# Fitting an antibody to a PqqD family protein

This site asks a binder to handle several kinds of chemistry at once: nonpolar side chains on a helix, carboxylates beside an arginine, and a loop rich in amides. Any polar group buried here gives up water and needs a partner in return.

The target is a PqqD family protein from Candidatus Thiomargarita nelsonii, possibly a single domain of it, and the binder is an antibody Fv. Nothing here is measured at the bench: structures and effects on binding alike are model predictions.

Target: MKTNKPSRKSDILLQEIGNEVFLYDPSKGNLHVLNPTAILVWNQCDGEHTLTEIEENLRENFQVADEIELHSDVIEIVQNFTELGVLSNNEVING

Starting Fv: VH: EVQLVESGGGLVQPGGSLRLSCAASGFTFFTYAMSWVRQAPGKGLEWVSVIYVNGNTNYADSVKGRFTISRHNSKNTLYLQMNSLRAEDTAVYYCARGNRRNSVWGQGTTVTVSS VL: DIVMTQSPSFLSASVGDRVTITCRASQGNSKKLAWYQQKPGKAPKLLIYAADKLRSGVPSRFSGSGSGTEFTLTISSLQPEDFATYYCQQESSTQPVTFGQGTKLEIK

A model of the two together, with the target as the first chain:
Amino acid sequence: MKTNKPSRKSDILLQEIGNEVFLYDPSKGNLHVLNPTAILVWNQCDGEHTLTEIEENLRENFQVADEIELHSDVIEIVQNFTELGVLSNNEVING
Amino acid sequence: EVQLVESGGGLVQPGGSLRLSCAASGFTFFTYAMSWVRQAPGKGLEWVSVIYVNGNTNYADSVKGRFTISRHNSKNTLYLQMNSLRAEDTAVYYCARGNRRNSVWGQGTTVTVSS
Amino acid sequence: DIVMTQSPSFLSASVGDRVTITCRASQGNSKKLAWYQQKPGKAPKLLIYAADKLRSGVPSRFSGSGSGTEFTLTISSLQPEDFATYYCQQESSTQPVTFGQGTKLEIK
């Protein structure tokens, strides 16, 4: 079983429009709204961070107590990116 | 290209006030906690304050009630308002990204509190 | 507050040496610790986080270990660019962020 380090596709753009932040996929013409948690996860999808490392970055920036479970939330966000087709290569997530 | 640039340091009398600014570029500023860390001449690092994404703040005991951290997300700018300054506040003040894992640092701005 | 005490405060070593710096917490409730390198006139750089995780781009000769009250930073084969001051940083969700006093590593 292969450790997953999600990696965003190089042509996907992060755009601010008004008060909101979107992923723009120019190949499909799609816009996807992201909340601040999803933006931080997106920025960590660089092929160099495991899901556990992404969780730790969330705790650091959002002041999340150690006893609050984040693992399933991170998996859900990354799986949503996979379903949107914005991640490159082997997008299979192992929980 | 990820950068933090501090400004607003200078010479100030004891009891005076000063506001430091930190301009951020090259990353999505509002998704990160931001911190101030200081270093007195010839001394080690001292954590000063943090502001989290959710707006919560925390301070070192040595500055509580005198210093206020704030941020303006649309300007990509972090601030430190310093009131009732004391000689022991003399230091280089660094702006840093994150709280417990400061991945990016500015080069610092110098505050000198002297009569 | 948790007091972080580094040992030694000063270390003289030669290129190629194996170097170990320790950081001791006054209370055993910390599970996470970061290590920083600072060269004169420069801002600190993060090397190690979560006690033993190497930041991307940091040479593999750097490693960290420990938990509870005692943590170590190890440089397996010292290089000329490694002469600097090293700081540990402890934090918890219930405690202020604190730094060790620093360990100055100089060329012998």

Heavy and light chain residues carry H: and L:, numbered sequentially along each chain; unprefixed residues are the target's. Each candidate is built on the template, the best design so far.

## H:V53L and H:R101K

H:Val53 packs against Asn61 and Phe62, with a backbone-to-backbone hydrogen bond to Asn61. H:Arg101 forms a salt bridge with Glu56. Under these changes, predicted binding is worse, and the template stays. No reliable pose emerges, so contacts cannot explain the loss.

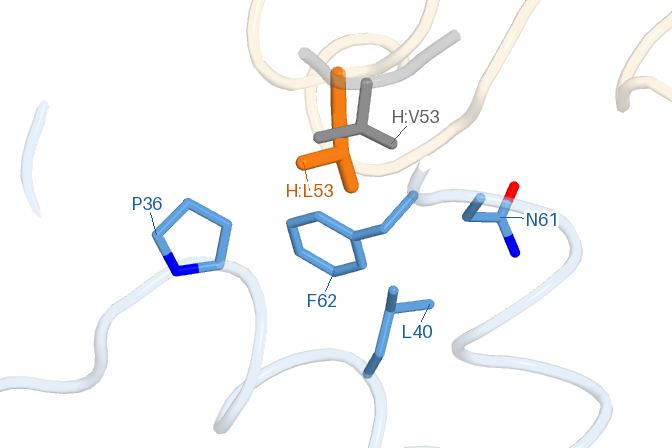
H:V53L near Pro36, Leu40, Asn61 and Phe62, with the old side chain gray, the new one orange and target residues blue. The close-ups each come from a single predicted structure, whose polar contacts are dashed; a bond that most other predictions lack is treated as absent in the text.

## H:N54Q

H:Asn54 only grazes Phe62 and Gln63. Carrying H:N54Q, the binder is expected to attach more firmly, and this becomes the template. H:Gln54 packs against both residues and hydrogen-bonds to the Gln63 backbone. The extra methylene probably brings the amide within reach of the loop.

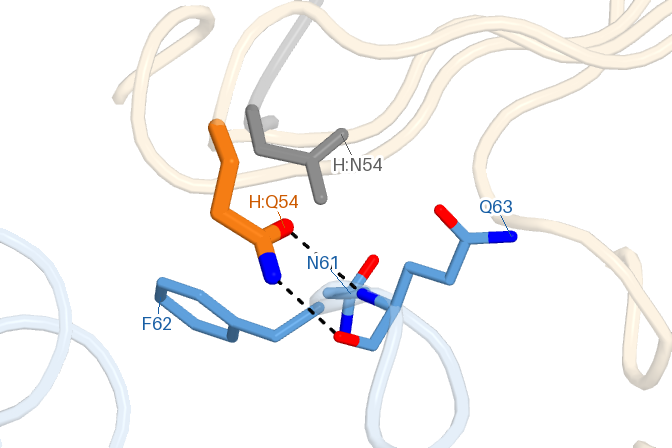
H:N54Q beside Asn61, Phe62 and Gln63.

## H:T31I and L:T94I

H:Thr31 rests on Ile39, and L:Thr94 on Asp66. Benchmarked against the template, this candidate ranks higher for predicted binding, and both changes are kept. H:Ile31 covers Pro36, Ile39 and Leu40, while L:Ile94 finds no stable partner and H:Thr28 loses its bond to Asn43. Burying the nonpolar helix face is the likelier benefit, though neither change is tested alone.

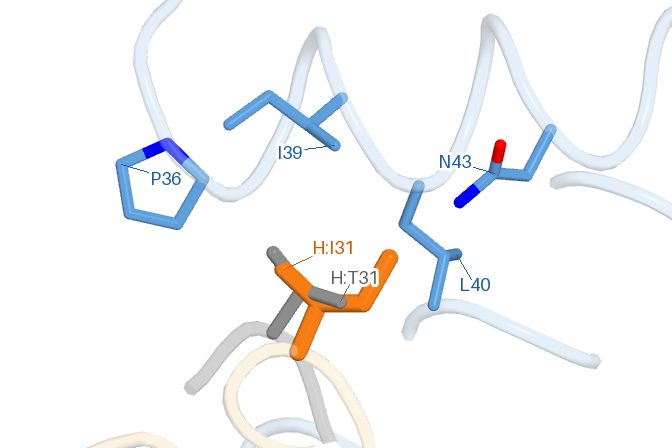
H:T31I beside Pro36, Ile39, Leu40 and Asn43.

## H:N99R

The backbone of H:Asn99 hydrogen-bonds to Glu60. For H:N99R, we'd expect weaker binding than the template's, so it is set aside. H:Arg99 bonds to the Arg59 backbone instead, and H:Arg100 and H:Arg101 lose their backbone bonds to Glu60. In this template, the longer side chain seems to unsettle CDR-H3.

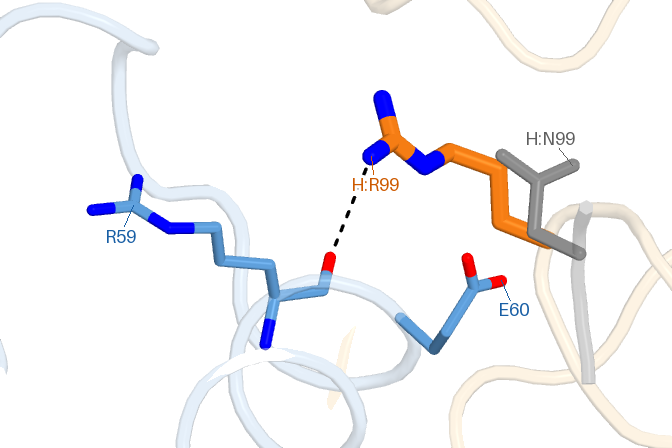
H:N99R beside Arg59 and Glu60.

## H:T28N and H:Y32R

H:Thr28 now just brushes Asn43, and H:Tyr32 lies loosely by Asn43, Gln44 and Asn61. Under these changes, predicted binding is essentially unaffected, and the template stands. H:Asn28 hydrogen-bonds to Asn43 and H:Arg32 to Asn57. Such bonds may do little more than replace those made with water.

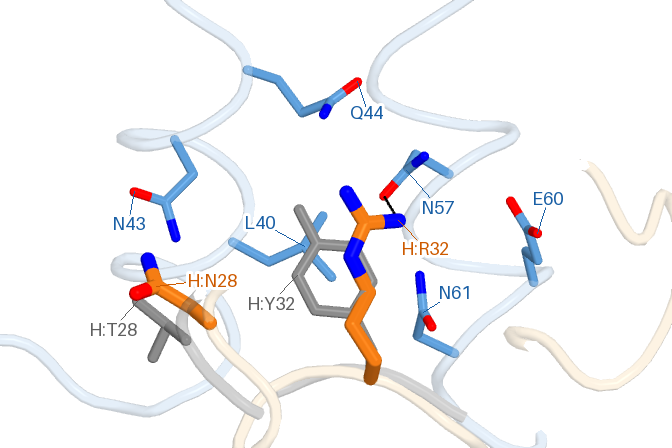
H:T28N and H:Y32R near Asn43, Gln44, Asn57 and Asn61.

## H:G98Y

H:Gly98 makes only faint contact with Glu60 and Asn61. Carrying H:G98Y, the binder is predicted to attach less firmly, and glycine stays. The ring packs against Glu60 and H:Arg101 gains a salt bridge to Glu53, but H:Tyr52 leaves Phe62 and H:Gln54 leaves Gln63. The bulk may pry CDR-H2 off the target loop.

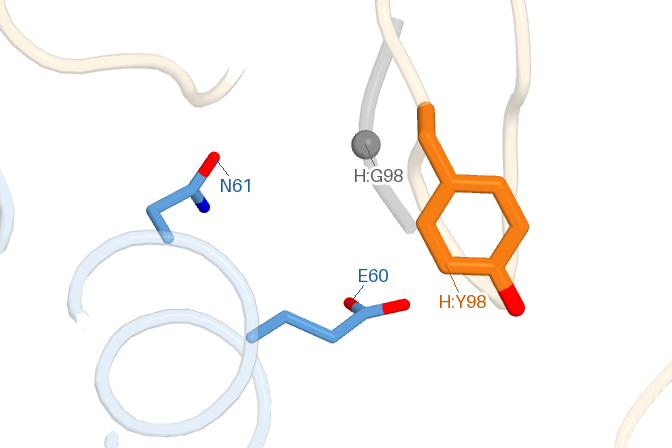
H:G98Y beside Glu60 and Asn61.

## H:N56L

H:Asn56 both packs against Gln63 and hydrogen-bonds to it. Benchmarked against the template, H:N56L ranks lower for predicted binding and is dropped. Leucine is similar in size and keeps the packing, so the missing hydrogen bond is the likely cost.

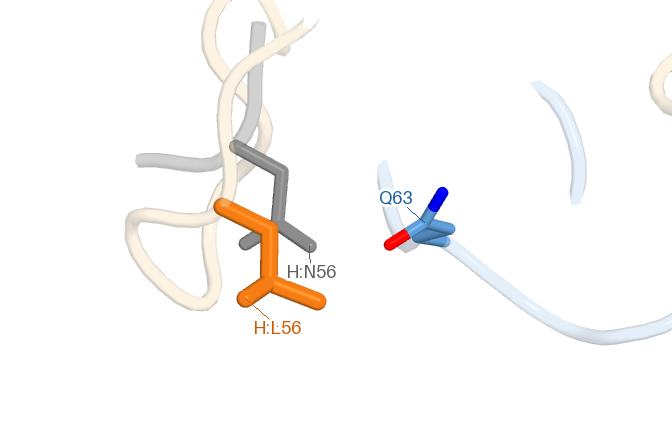
H:N56L beside Gln63.

## H:I31E and H:Y32F

H:Ile31 covers Pro36, Ile39 and Leu40, while H:Tyr32 remains peripheral. For this candidate, we'd expect weaker binding than the template's, and neither change is kept. The pose moves, both new residues merely skim Asn61, and H:Phe30 leaves Ile39. A carboxylate is plausibly too costly to bury on that nonpolar patch.

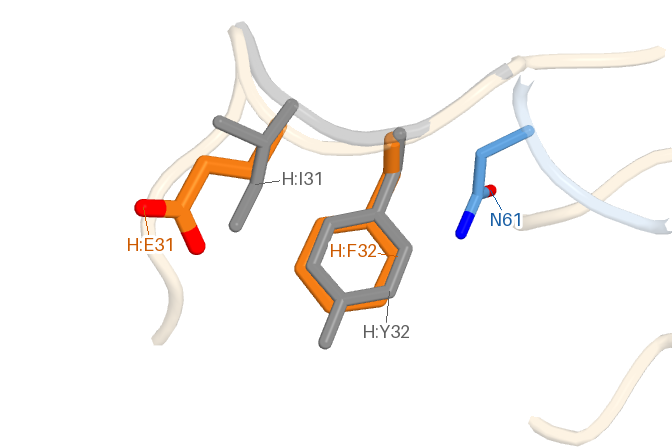
H:I31E and H:Y32F near Asn61, with the old binder laid onto the new pose.

## H:F30R and H:R101K

H:Phe30 lies against Val21 and Ile39. H:Arg101 pairs with Glu56 and bonds to Glu60 through its backbone. Under these changes, predicted binding is better, giving a new template. H:Arg30 forms a salt bridge with Glu16, H:Lys101 with Glu60, and the unchanged H:Arg100 with Asp66, although it also nears the like-charged Arg59. Improved charge pairing probably helps, but the credit cannot be divided.

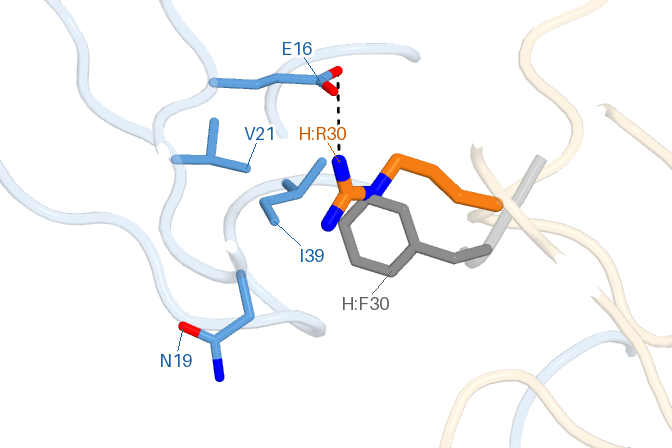
H:F30R near Glu16, Asn19, Val21 and Ile39.

## H:Y52E, H:N99T and L:S93Q

H:Tyr52 packs against Phe62 and Gln63, and the H:Asn99 backbone bonds to Glu60. L:Ser93 touches Ala65 and hydrogen-bonds with Asp66. Carrying these changes, the binder is predicted to attach far less firmly, so the template remains. The pose is too uncertain to reveal which change is responsible.

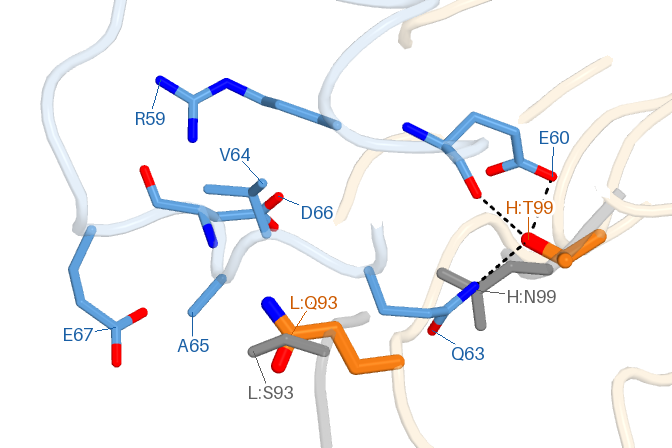
L:S93Q and H:N99T near Arg59, Glu60, Ala65 and Asp66.

## H:Y52K, H:G98K and H:R100Q

H:Tyr52 sits on Phe62 and Gln63, and H:Gly98 grazes Glu60. H:Arg100 engages Arg59, Glu60, Val64 and Asp66. Benchmarked against the template, this candidate ranks far lower for predicted binding and is discarded. In a shifted pose, H:Lys52 keeps only Gln63, H:Lys98 makes little contact, and H:Gln100 moves toward Glu53 and Glu56. Losing the Phe62 packing and the Asp66 salt bridge may both contribute.

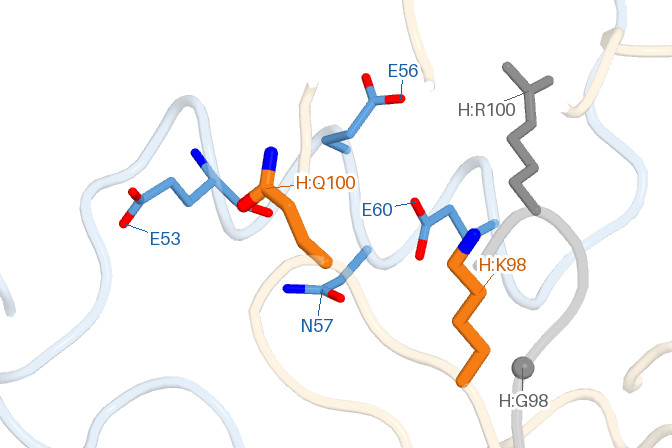
H:R100Q and H:G98K near Glu53, Glu56, Asn57 and Glu60, with the old binder laid onto the new pose.

## H:I31M and H:N99T

In this template H:Ile31 contacts Ile39, Leu40 and Asn43, and H:Asn99 holds its backbone bond to Glu60. For this pair, we'd expect weaker binding than the template's, so neither advances. H:Thr99 keeps that bond and adds one to the Glu60 backbone, while H:Met31 loses Asn43. Flexible methionine may fit the helix less snugly, though its effect is not isolated.

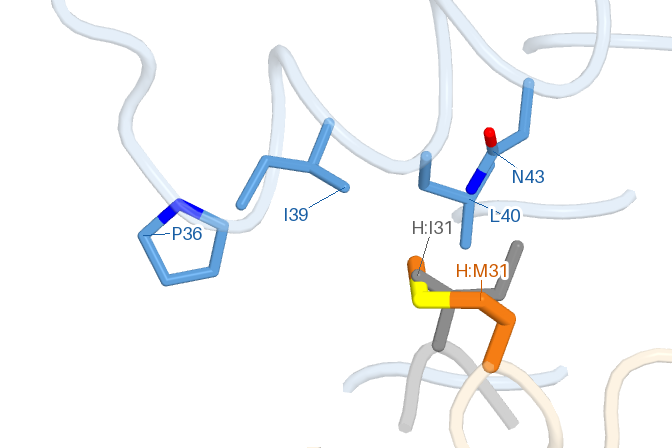
H:I31M beside Pro36, Ile39, Leu40 and Asn43.

## H:I31V and H:Y32E

H:Ile31 meets the same helix patch, and H:Tyr32 now packs against Asn61. Under these changes, predicted binding is worse, and the template holds. The pose shifts: H:Val31 still covers Pro36, Ile39 and Leu40, but H:Glu32 scarcely reaches Asn61 and H:Tyr52 leaves Phe62. Either the smaller side chain or the new acid could be the cause.

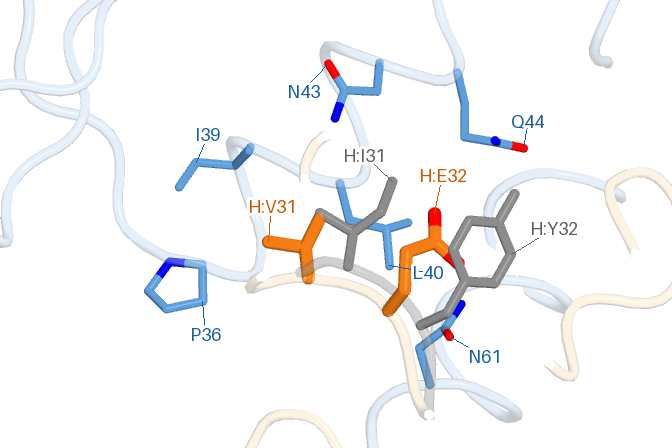
H:I31V and H:Y32E near Ile39, Leu40, Asn43 and Asn61.

## H:R30K and H:Y52L

H:Arg30 packs and pairs with Glu16, while H:Tyr52 covers Phe62 and Gln63. Carrying these changes, the binder is expected to attach far less firmly, and both are dropped. H:Lys30 preserves the salt bridge without the packing. H:Leu52 loses Phe62, and H:Asn56 loses its bond to Gln63. Charge and hydrophobicity alone may not replace the flat guanidinium and aromatic ring.

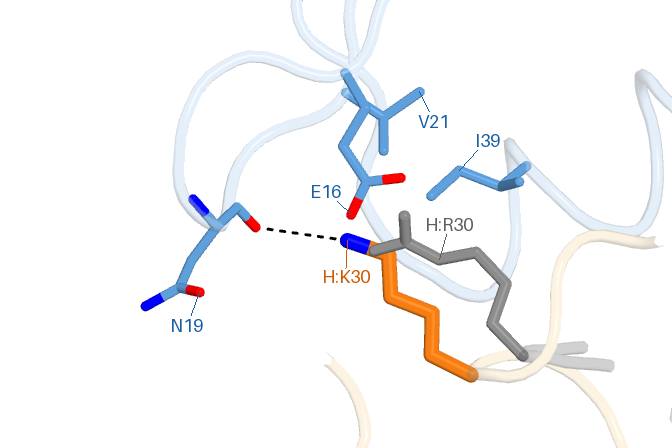
H:R30K near Glu16, Asn19, Val21 and Ile39.

## H:T28I, H:Y52W and H:N99R

Here H:Thr28 hydrogen-bonds to Asn43, H:Tyr52 covers Phe62 and Gln63, and the H:Asn99 backbone bonds to Glu60. Benchmarked against the template, this candidate ranks higher for predicted binding and replaces it. H:Trp52 spans Asn61, Phe62 and Gln63, H:Ile28 packs against Asn43, and H:Arg30 gains Val21 and the Gly18 backbone. H:Arg99 hardly engages the target, and H:Arg100 no longer crowds Arg59. The broader ring is a plausible contributor; H:N99R, unfavorable alone earlier, may simply be carried along.

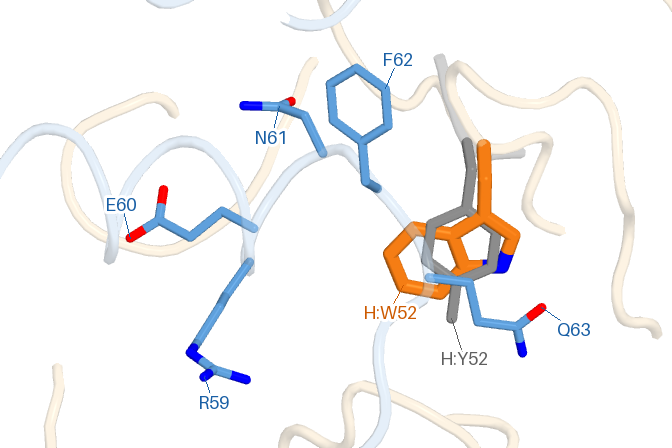
H:Y52W near Asn61, Phe62 and Gln63.

## H:I31L, H:W52Y and L:I94S

H:Ile31 contacts Ile39, Leu40 and Asn43, H:Trp52 spans Asn61 to Gln63, and the L:Ile94 backbone bonds to Gln63. For this candidate, we'd expect much weaker binding than the template's, so it is set aside. H:Leu31 loses Leu40, H:Tyr52 loses Asn61, and L:Ser94 only brushes Asp66. Together these losses probably outweigh the new CDR-H3 bonds to Glu60.

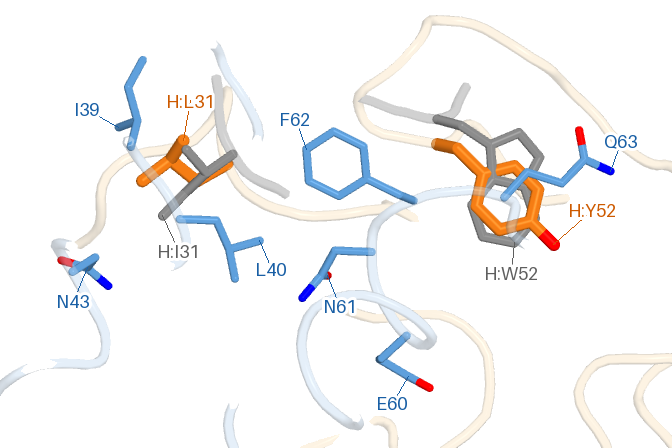
H:I31L and H:W52Y near Ile39, Leu40, Asn61, Phe62 and Gln63.

## H:I28K and H:R30Q

H:Ile28 rests on Asn43. H:Arg30 pairs with Glu16, bonds to the Gly18 and Asn19 backbones, and packs against Val21. Under these changes, predicted binding is far worse, and the template is retained. H:Lys28 moves to Leu14, and H:Gln30 keeps only a hydrogen bond to Glu16. Dismantling the arginine's network is a likely cost, though the lysine may share in it.

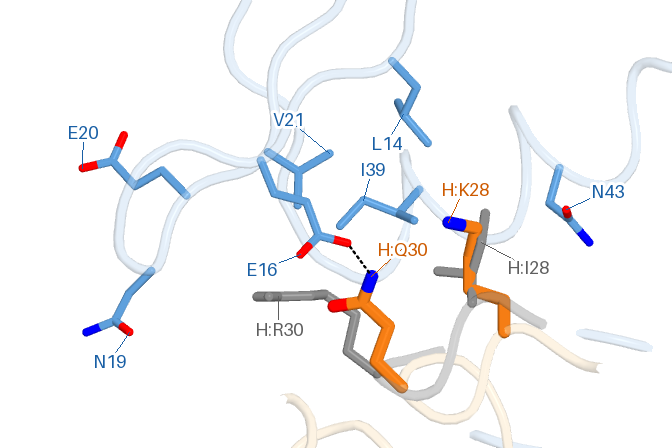
H:I28K and H:R30Q near Leu14, Glu16, Asn19, Val21 and Asn43.

## The resulting design

The best design carries H:T28I, H:F30R, H:T31I, H:Y52W, H:N54Q, H:N99R, H:R101K and L:T94I. Its predicted binding is far better than the starting Fv's, and its interface is modelled with confidence.

Final Fv: VH: EVQLVESGGGLVQPGGSLRLSCAASGFIFRIYAMSWVRQAPGKGLEWVSVIWVQGNTNYADSVKGRFTISRHNSKNTLYLQMNSLRAEDTAVYYCARGRRKNSVWGQGTTVTVSS VL: DIVMTQSPSFLSASVGDRVTITCRASQGNSKKLAWYQQKPGKAPKLLIYAADKLRSGVPSRFSGSGSGTEFTLTISSLQPEDFATYYCQQESSIQPVTFGQGTKLEIK

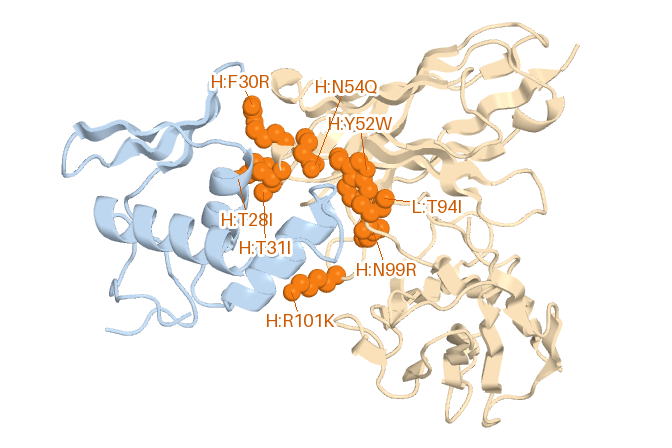
The final complex, with the target pale blue, the binder pale orange and side chains that differ from the start as orange spheres.

## What this target wants

The predictions favor a binder that wraps the stretch from Asn61 to Gln63. That means a broad aromatic at H:52 and amides at H:54 and H:56, the only two positions whose preferred side chains improve on a direct alternative at this loop in single changes. H:Ala33 and H:Val53 anchor Asn61 through their backbones, and H:Asn58 and L:Ile94 bond to Gln63.

On the helix they favor isoleucine at H:31, over Ile39 and Leu40, with H:Ile28 accommodated beside Asn43. At Glu16 they favor arginine at H:30, which also reaches the neighboring backbone. H:Arg100 and H:Asn102 meet Glu60, while L:Lys32 and L:Ser93 supply a positive charge and a hydrogen bond for Asp66.

They disfavor bulk at H:98 and leucine at H:56. With less certainty, since these changes come in combinations, they also disfavor acids at H:31 or H:32, nonaromatic residues at H:52, and even close substitutes for H:Arg30 and H:Ile31.